# An antibody Fv against hydrogenase assembly protein HypC

The target, HypC from Candidatus Komeilibacteria: MCFTIPRKIVSVHGTVAVLEDGTEADIEGIPGCRPDDYLFVTSGIAIERIDKDDGDASRRLIKKTYVEISNRN

The starting Fv: VH: EVQLVESGGGLVQPGGSLRLSCAASGFDLNEYAMHWVRQAPGKGLEWVASIVAVLGKTSYADSVKGRFTISADTSKNTAYLQMNSLRAEDTAVYYCARGLDTDDDPFGEYSPFDYWGQGTLVTVSS VL: DIQMTQSPSSLSASVGDRVTITCRASQSVYNYLAWYQQKPGKAPKLLIYSADTLQSGVPSRFSGSRSGTDFTLTISSLQPEDFATYYCQQTFGGPLTFGQGTKVEIK

This is the structural model for those sequences.
Amino acid sequence: MCFTIPRKIVSVHGTVAVLEDGTEADIEGIPGCRPDDYLFVTSGIAIERIDKDDGDASRRLIKKTYVEISNRN
Amino acid sequence: EVQLVESGGGLVQPGGSLRLSCAASGFDLNEYAMHWVRQAPGKGLEWVASIVAVLGKTSYADSVKGRFTISADTSKNTAYLQMNSLRAEDTAVYYCARGLDTDDDPFGEYSPFDYWGQGTLVTVSS
Amino acid sequence: DIQMTQSPSSLSASVGDRVTITCRASQSVYNYLAWYQQKPGKAPKLLIYSADTLQSGVPSRFSGSRSGTDFTLTISSLQPEDFATYYCQQTFGGPLTFGQGTKVEIK
Repeated sequence: MCFTIPRKIVSVHGTVAVLEDGTEADIEGIPGCRPDDYLFVTSGIAIERIDKDDGDASRRLIKKTYVEISNRN
Repeated sequence: EVQLVESGGGLVQPGGSLRLSCAASGFDLNEYAMHWVRQAPGKGLEWVASIVAVLGKTSYADSVKGRFTISADTSKNTAYLQMNSLRAEDTAVYYCARGLDTDDDPFGEYSPFDYWGQGTLVTVSS
Repeated sequence: DIQMTQSPSSLSASVGDRVTITCRASQSVYNYLAWYQQKPGKAPKLLIYSADTLQSGVPSRFSGSRSGTDFTLTISSLQPEDFATYYCQQTFGGPLTFGQGTKVEIK
């Protein structure tokens, strides 16, 4: 099972967001992007933004789910 | 108590292979990023490879790409570094290290290393 | 790759001195910067992460700061047990690169 992991914005420059992994995402279609928000990104294009608290919680839940699946034996 | 113990170092000829092990205790290896860092005699620290086992994500320094493979066996709570096509410049003490888990980086992908093993020496010499 | 340049490469200081070590990144690494202490024959020990956050169990005489791409580790009052080599490390992008190290010698 593979979940898309939201990536944290570290800076915003016009229609480009720099992410925590050093990559960039095109945010032209996504209003309100700010540092510490999270983005779901596909092929360098942002498809959804979630705020910091929801993003932190989502990443913790995704990790918990992956670990639970991995430990089933 | 968190503990990391490396093993598998030794003397090997150029072109040879060696497999290092990093046995972890006091935590679930599936919950942390794991790293290999090496230090040539009298030199500084060089990152070698990382794995986030639960994501199946690996990364490598350019100097070892294609020759080294990091892996993990979560049922044994052990990470491995398979080293092939060894060269004299690979001579170093090899440390394994655990990535720090933080609220905004729970996978530890962009976090530094909070626990280290004591290292295992690899010597590549004819 | 992001290069981390440490200065000085070595220094000598007396017990009680204020010591500063600098690390410069070749590009912005934001706050993804850590400091480690390594004593001879031992593995490195994490001191500071996120540029300025003290790791649990590390004495408060250690502190970190950032100004743009310049990072500083400060030991406010050097102790005999602080004889060691110090490394910075960036964890922002690409290979996780270390500085070349700074050796601190106690007079």

The site combined a helical face of HypC, carrying Arg59, Arg60, Lys63, Tyr66 and Val67, with strands and loops bearing Arg7, Lys8, Val10 and Glu20. The antibody's heavy chain (HC) met the helical face and the basic residues, while its light chain (LC) lay around Val10.

Antibody residues are labelled HC or LC and numbered sequentially along each chain; unlabelled residues belong to HypC. All structures and effects here were computed, and none was measured. Each design was built from, and compared with, the incumbent, meaning the best design so far.

## The heavy-chain loops

HC Val52Tyr/Thr102Asp was predicted to leave binding about unchanged, and the starting design remained the incumbent. HC position 52, in CDR-H2, made no lasting contact with either side chain. HC position 102, in CDR-H3, hydrogen-bonded to Arg60 through the backbone before and after, which may explain its tolerance.

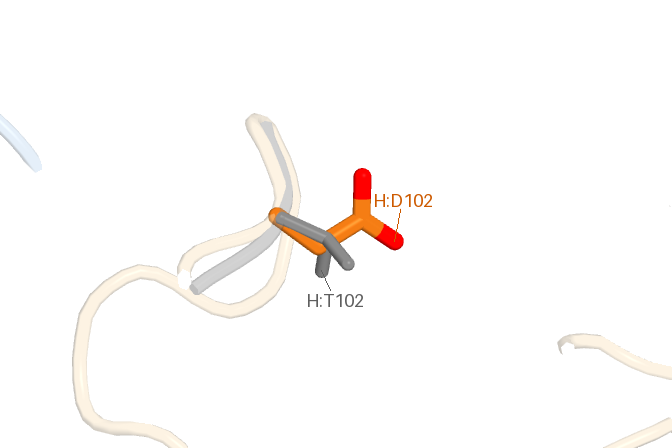
HC Thr102Asp, with the old side chain gray and the new one orange; target residues, blue in these close-ups, are too distant to appear here. Each close-up shows one of several predicted models, with close polar atoms joined by dashes; the text counts only contacts that most of the models share.

The CDR-H3 swap HC Pro106Leu was predicted to impair binding severely and was dropped. The proline had rested against Arg59 and Arg60, with a backbone hydrogen bond to Lys63. The variant could not be placed reliably, but proline restricts the backbone, so its loss plausibly disturbed the loop's shape.

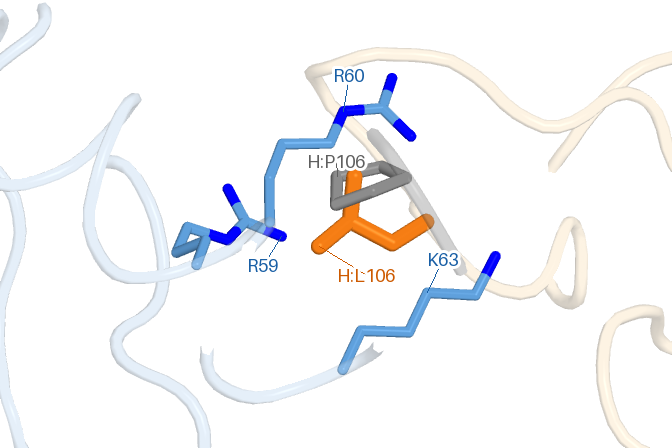
HC Pro106Leu with Arg59, Arg60 and Lys63.

A large impairment was also predicted for HC Glu31Asp/Leu55Phe, which was discarded. HC Glu31, in CDR-H1, had touched Val67 and made a backbone hydrogen bond to Lys63; HC Leu55, in CDR-H2, had lain against Ile5 and Tyr66. The shorter acid or the bulkier ring might have fitted poorly, but no dependable pose emerged, and neither swap was tried alone.

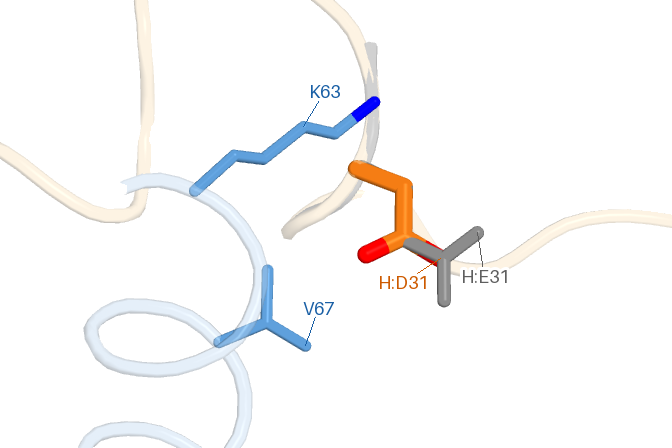
HC Glu31Asp, overlaid on the earlier pose, with Lys63 and Val67.

HC Val54Arg was predicted to impair binding sharply and was not kept. This CDR-H2 valine had nestled against Tyr66 and Val67. The variant's placement was uncertain, though a long, positive side chain seems ill suited to a hydrophobic patch near Lys63.

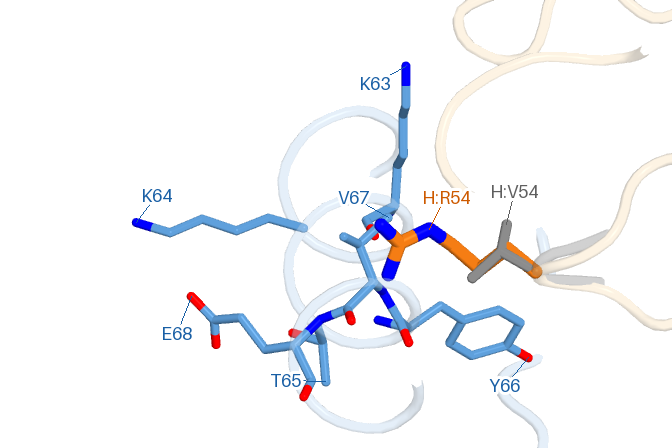
HC Val54Arg, overlaid on the earlier pose, with the stretch from Lys63 to Glu68.

With HC Asp103Val, predicted binding was again greatly impaired, and the incumbent stood. The aspartate, in CDR-H3, had formed a salt bridge with Arg60, which valine cannot do. That loss is the likely cause, although the model settled on no clear arrangement.

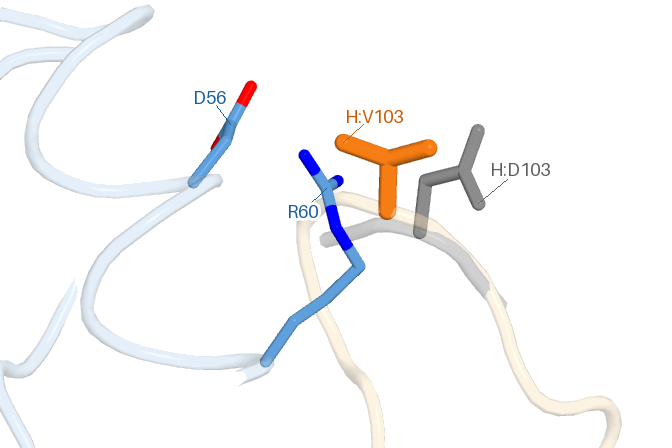
HC Asp103Val with Asp56 and Arg60.

HC Tyr110Asp, later in the same loop, was predicted to impair binding and was set aside. The tyrosine had hydrogen-bonded to Arg7 and covered Glu20 and Asp21. No trustworthy pose resulted, but aspartate would remove the ring and bring negative charge toward those acids.

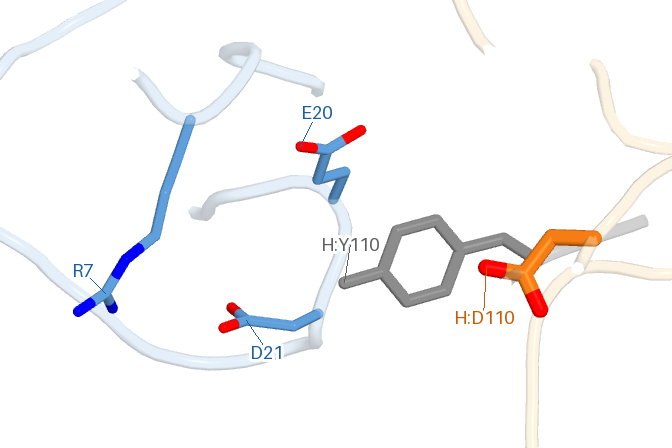
HC Tyr110Asp with Arg7, Glu20 and Asp21.

## The light-chain loops and HC position 52

LC Tyr32Phe was predicted to improve binding greatly and became the incumbent. This CDR-L1 tyrosine had lain on Val10, whereas the phenylalanine only grazed Lys8, Asp36 and Lys52. Contacts shifted elsewhere too: HC Asp104 traded its salt bridge with Lys8 for one with Lys52, and its backbone hydrogen bond to Arg59 for one to Tyr38. Removing a hydroxyl can ease burial near a hydrophobic residue, but these contacts do not clearly account for so large a gain.

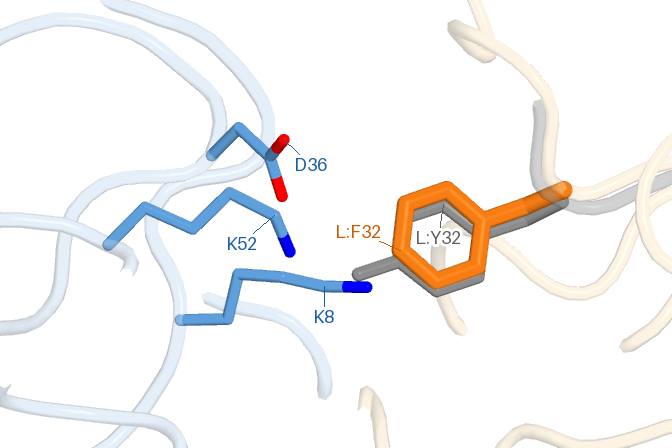
LC Tyr32Phe, with the old binder overlaid on the new pose, beside Lys8, Asp36 and Lys52.

A further improvement was predicted for HC Val52Ile/LC Pro95Thr, and both swaps were carried forward. Neither position, in CDR-H2 and CDR-L3 respectively, held a steady contact before or after. Elsewhere, HC Asp104 returned from Lys52 to Lys8, and HC Phe107 reached Ile5. The effect was presumably indirect, perhaps through loop shape, and cannot be assigned to either swap.

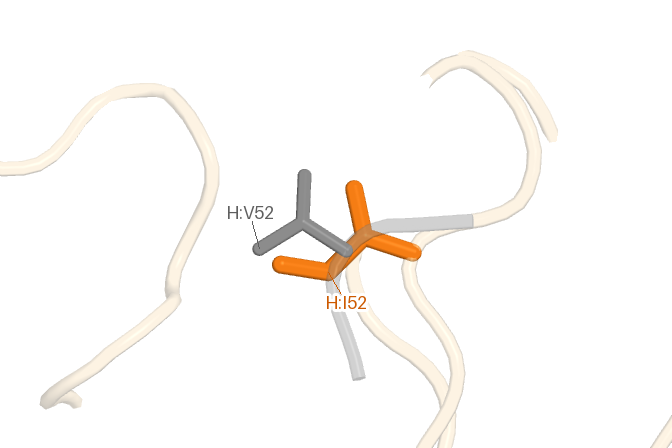
HC Val52Ile, with no target residue near enough to draw.

LC Tyr30Asp was predicted to impair binding and was rejected. The CDR-L1 tyrosine had spread across Val10, Ser11 and Val18 and hydrogen-bonded to Ser11. Aspartate retained only Val10, suggesting that a small, charged group served this largely nonpolar strand surface poorly.

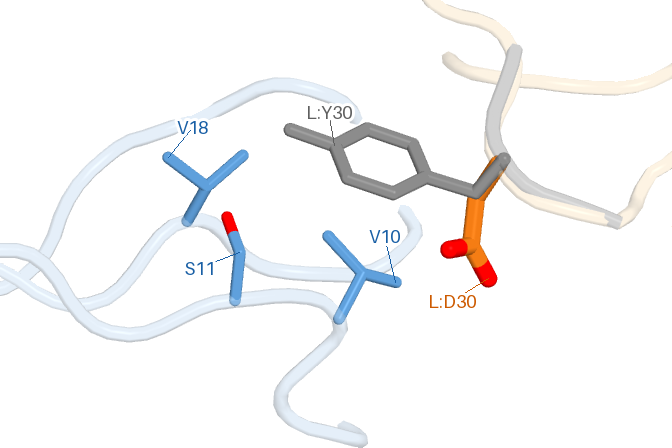
LC Tyr30Asp with Val10, Ser11 and Val18.

For LC Phe92Leu, in CDR-L3, the prediction was a severe impairment, so phenylalanine stayed. Its ring had contacted Val10, Glu20 and Gly22, while leucine reached only Glu20. Hydrophobicity alone was apparently insufficient without a broad, flat ring.

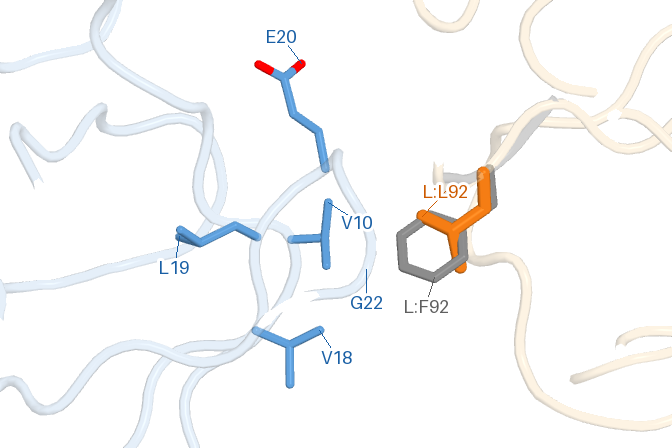
LC Phe92Leu with Val10 and the stretch including Val18, Leu19, Glu20 and Gly22.

LC Leu96Tyr was predicted to improve binding and joined the incumbent. Neither side chain at this CDR-L3 position touched HypC consistently, so contacts leave the gain unexplained. The position commonly lies between the antibody's chains, where a larger ring might support the loops.

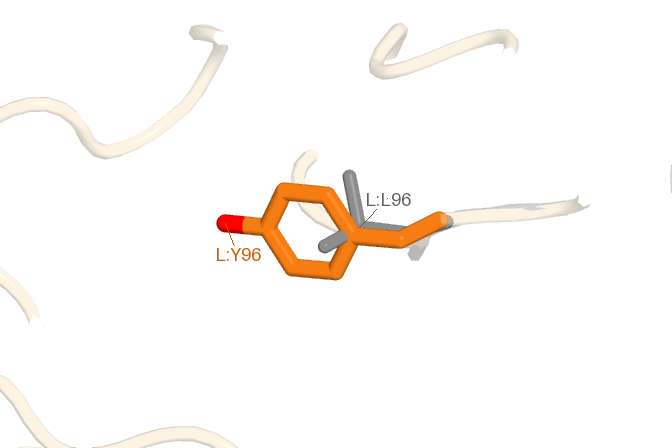
LC Leu96Tyr, with no target residue within drawing range.

## CDR-H3 and the light-chain contact surface

HC Phe107Leu/LC Gly93Glu was predicted to impair binding heavily, and neither swap was retained. HC Phe107 had bridged Ile5, Ile62 and Lys63; leucine kept only Lys63. In CDR-L3, the new glutamate preserved glycine's backbone hydrogen bond with Glu20 and added contact with Asp21 and Gly22. Lost hydrophobic packing, an acid placed among acids, or both could have been responsible.

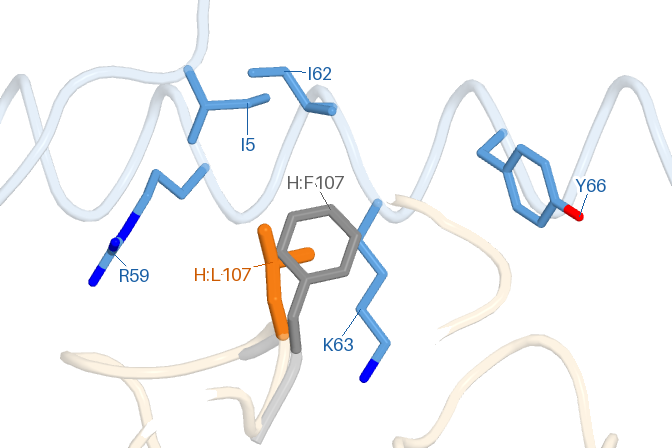
HC Phe107Leu with Ile5, Arg59, Ile62, Lys63 and Tyr66.

Although both swaps were conservative, HC Asp105Glu/Tyr110Phe was predicted to impair binding and was dropped. At HC position 105, the longer acid left Arg59 for a salt bridge with Lys8 and came close to the like-charged Glu20. HC Phe110 still covered Glu20 and Asp21, but lay against Arg7 without hydrogen-bonding to it. HC Phe107 also lost Ile5 and Ile62. Either swap may have unsettled the loop.

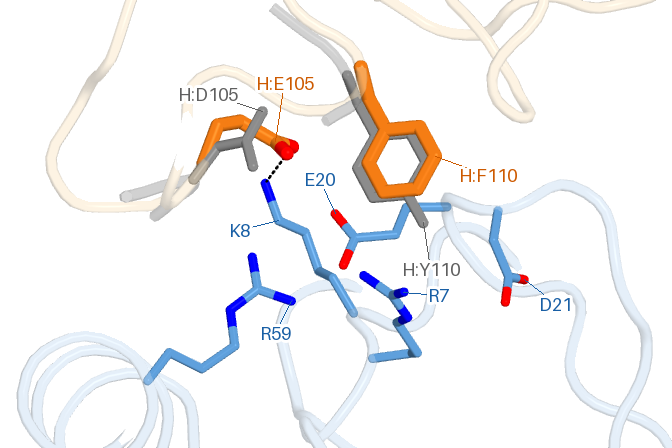
HC Asp105Glu/Tyr110Phe with Arg7, Lys8, Glu20, Asp21 and Arg59.

LC Tyr30Asp, tried on the newer incumbent, was once more predicted to impair binding and was discarded. It again gave up Ser11 and Val18, and this time LC Phe32 lost Val10 as well. The repeat strengthened the case for tyrosine here.

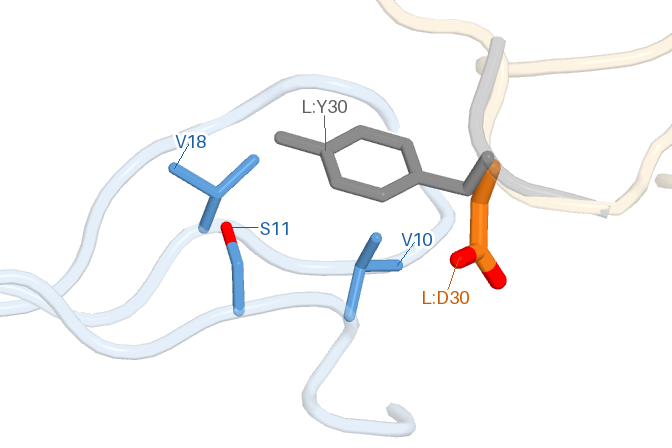
LC Tyr30Asp with the strand residues Val10, Ser11 and Val18.

LC Phe92Tyr made little difference to predicted binding, so the incumbent stayed. Tyrosine kept the contacts with Glu20 and Gly22, reached Val10 and hydrogen-bonded to the Leu19 backbone. Together with the leucine result, this suggested that the ring mattered, while the extra hydrogen bond brought no net benefit.

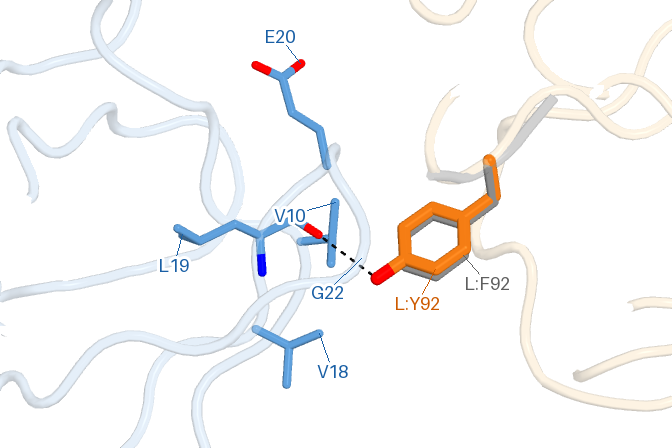
LC Phe92Tyr with Val10, Val18, Leu19, Glu20 and Gly22.

## What HypC asks of a binder

The best design overall carried HC Val52Ile and LC Tyr32Phe/Pro95Thr/Leu96Tyr. It was predicted to bind far better than the start, with a confidently modelled interface in which LC Phe32 lay against Val10 and Glu20.

Its sequence: VH: EVQLVESGGGLVQPGGSLRLSCAASGFDLNEYAMHWVRQAPGKGLEWVASIIAVLGKTSYADSVKGRFTISADTSKNTAYLQMNSLRAEDTAVYYCARGLDTDDDPFGEYSPFDYWGQGTLVTVSS VL: DIQMTQSPSSLSASVGDRVTITCRASQSVYNFLAWYQQKPGKAPKLLIYSADTLQSGVPSRFSGSRSGTDFTLTISSLQPEDFATYYCQQTFGGTYTFGQGTKVEIK

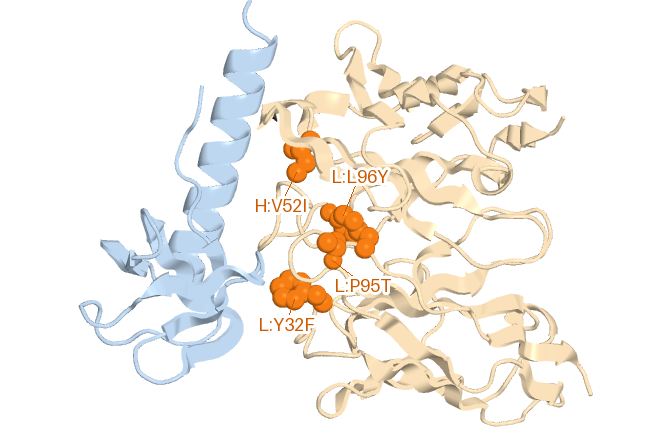
The final complex, with HypC pale blue, the Fv pale orange and side chains that differ from the start as orange spheres.

The predictions favored an acidic CDR-H3 facing HypC's basic residues. HC Asp103, paired with Arg60, had the most direct support; HC Asp101, Asp104, Asp105 and Glu109 also formed salt bridges. They favored keeping HC Pro106 in that loop and the small, hydrophobic HC Val54 against Tyr66 and Val67.

Aromatic rings carried much of the remaining surface: tyrosine at LC 30 and HC 110, phenylalanine at LC 32, either at LC 92 and, less certainly, phenylalanine at HC 107. Positions without steady contacts, such as LC 96, also repaid exploration. The predictions argued against shrinking the contact rings, putting charge on the hydrophobic patches, or adding acids near Glu20 and Asp21.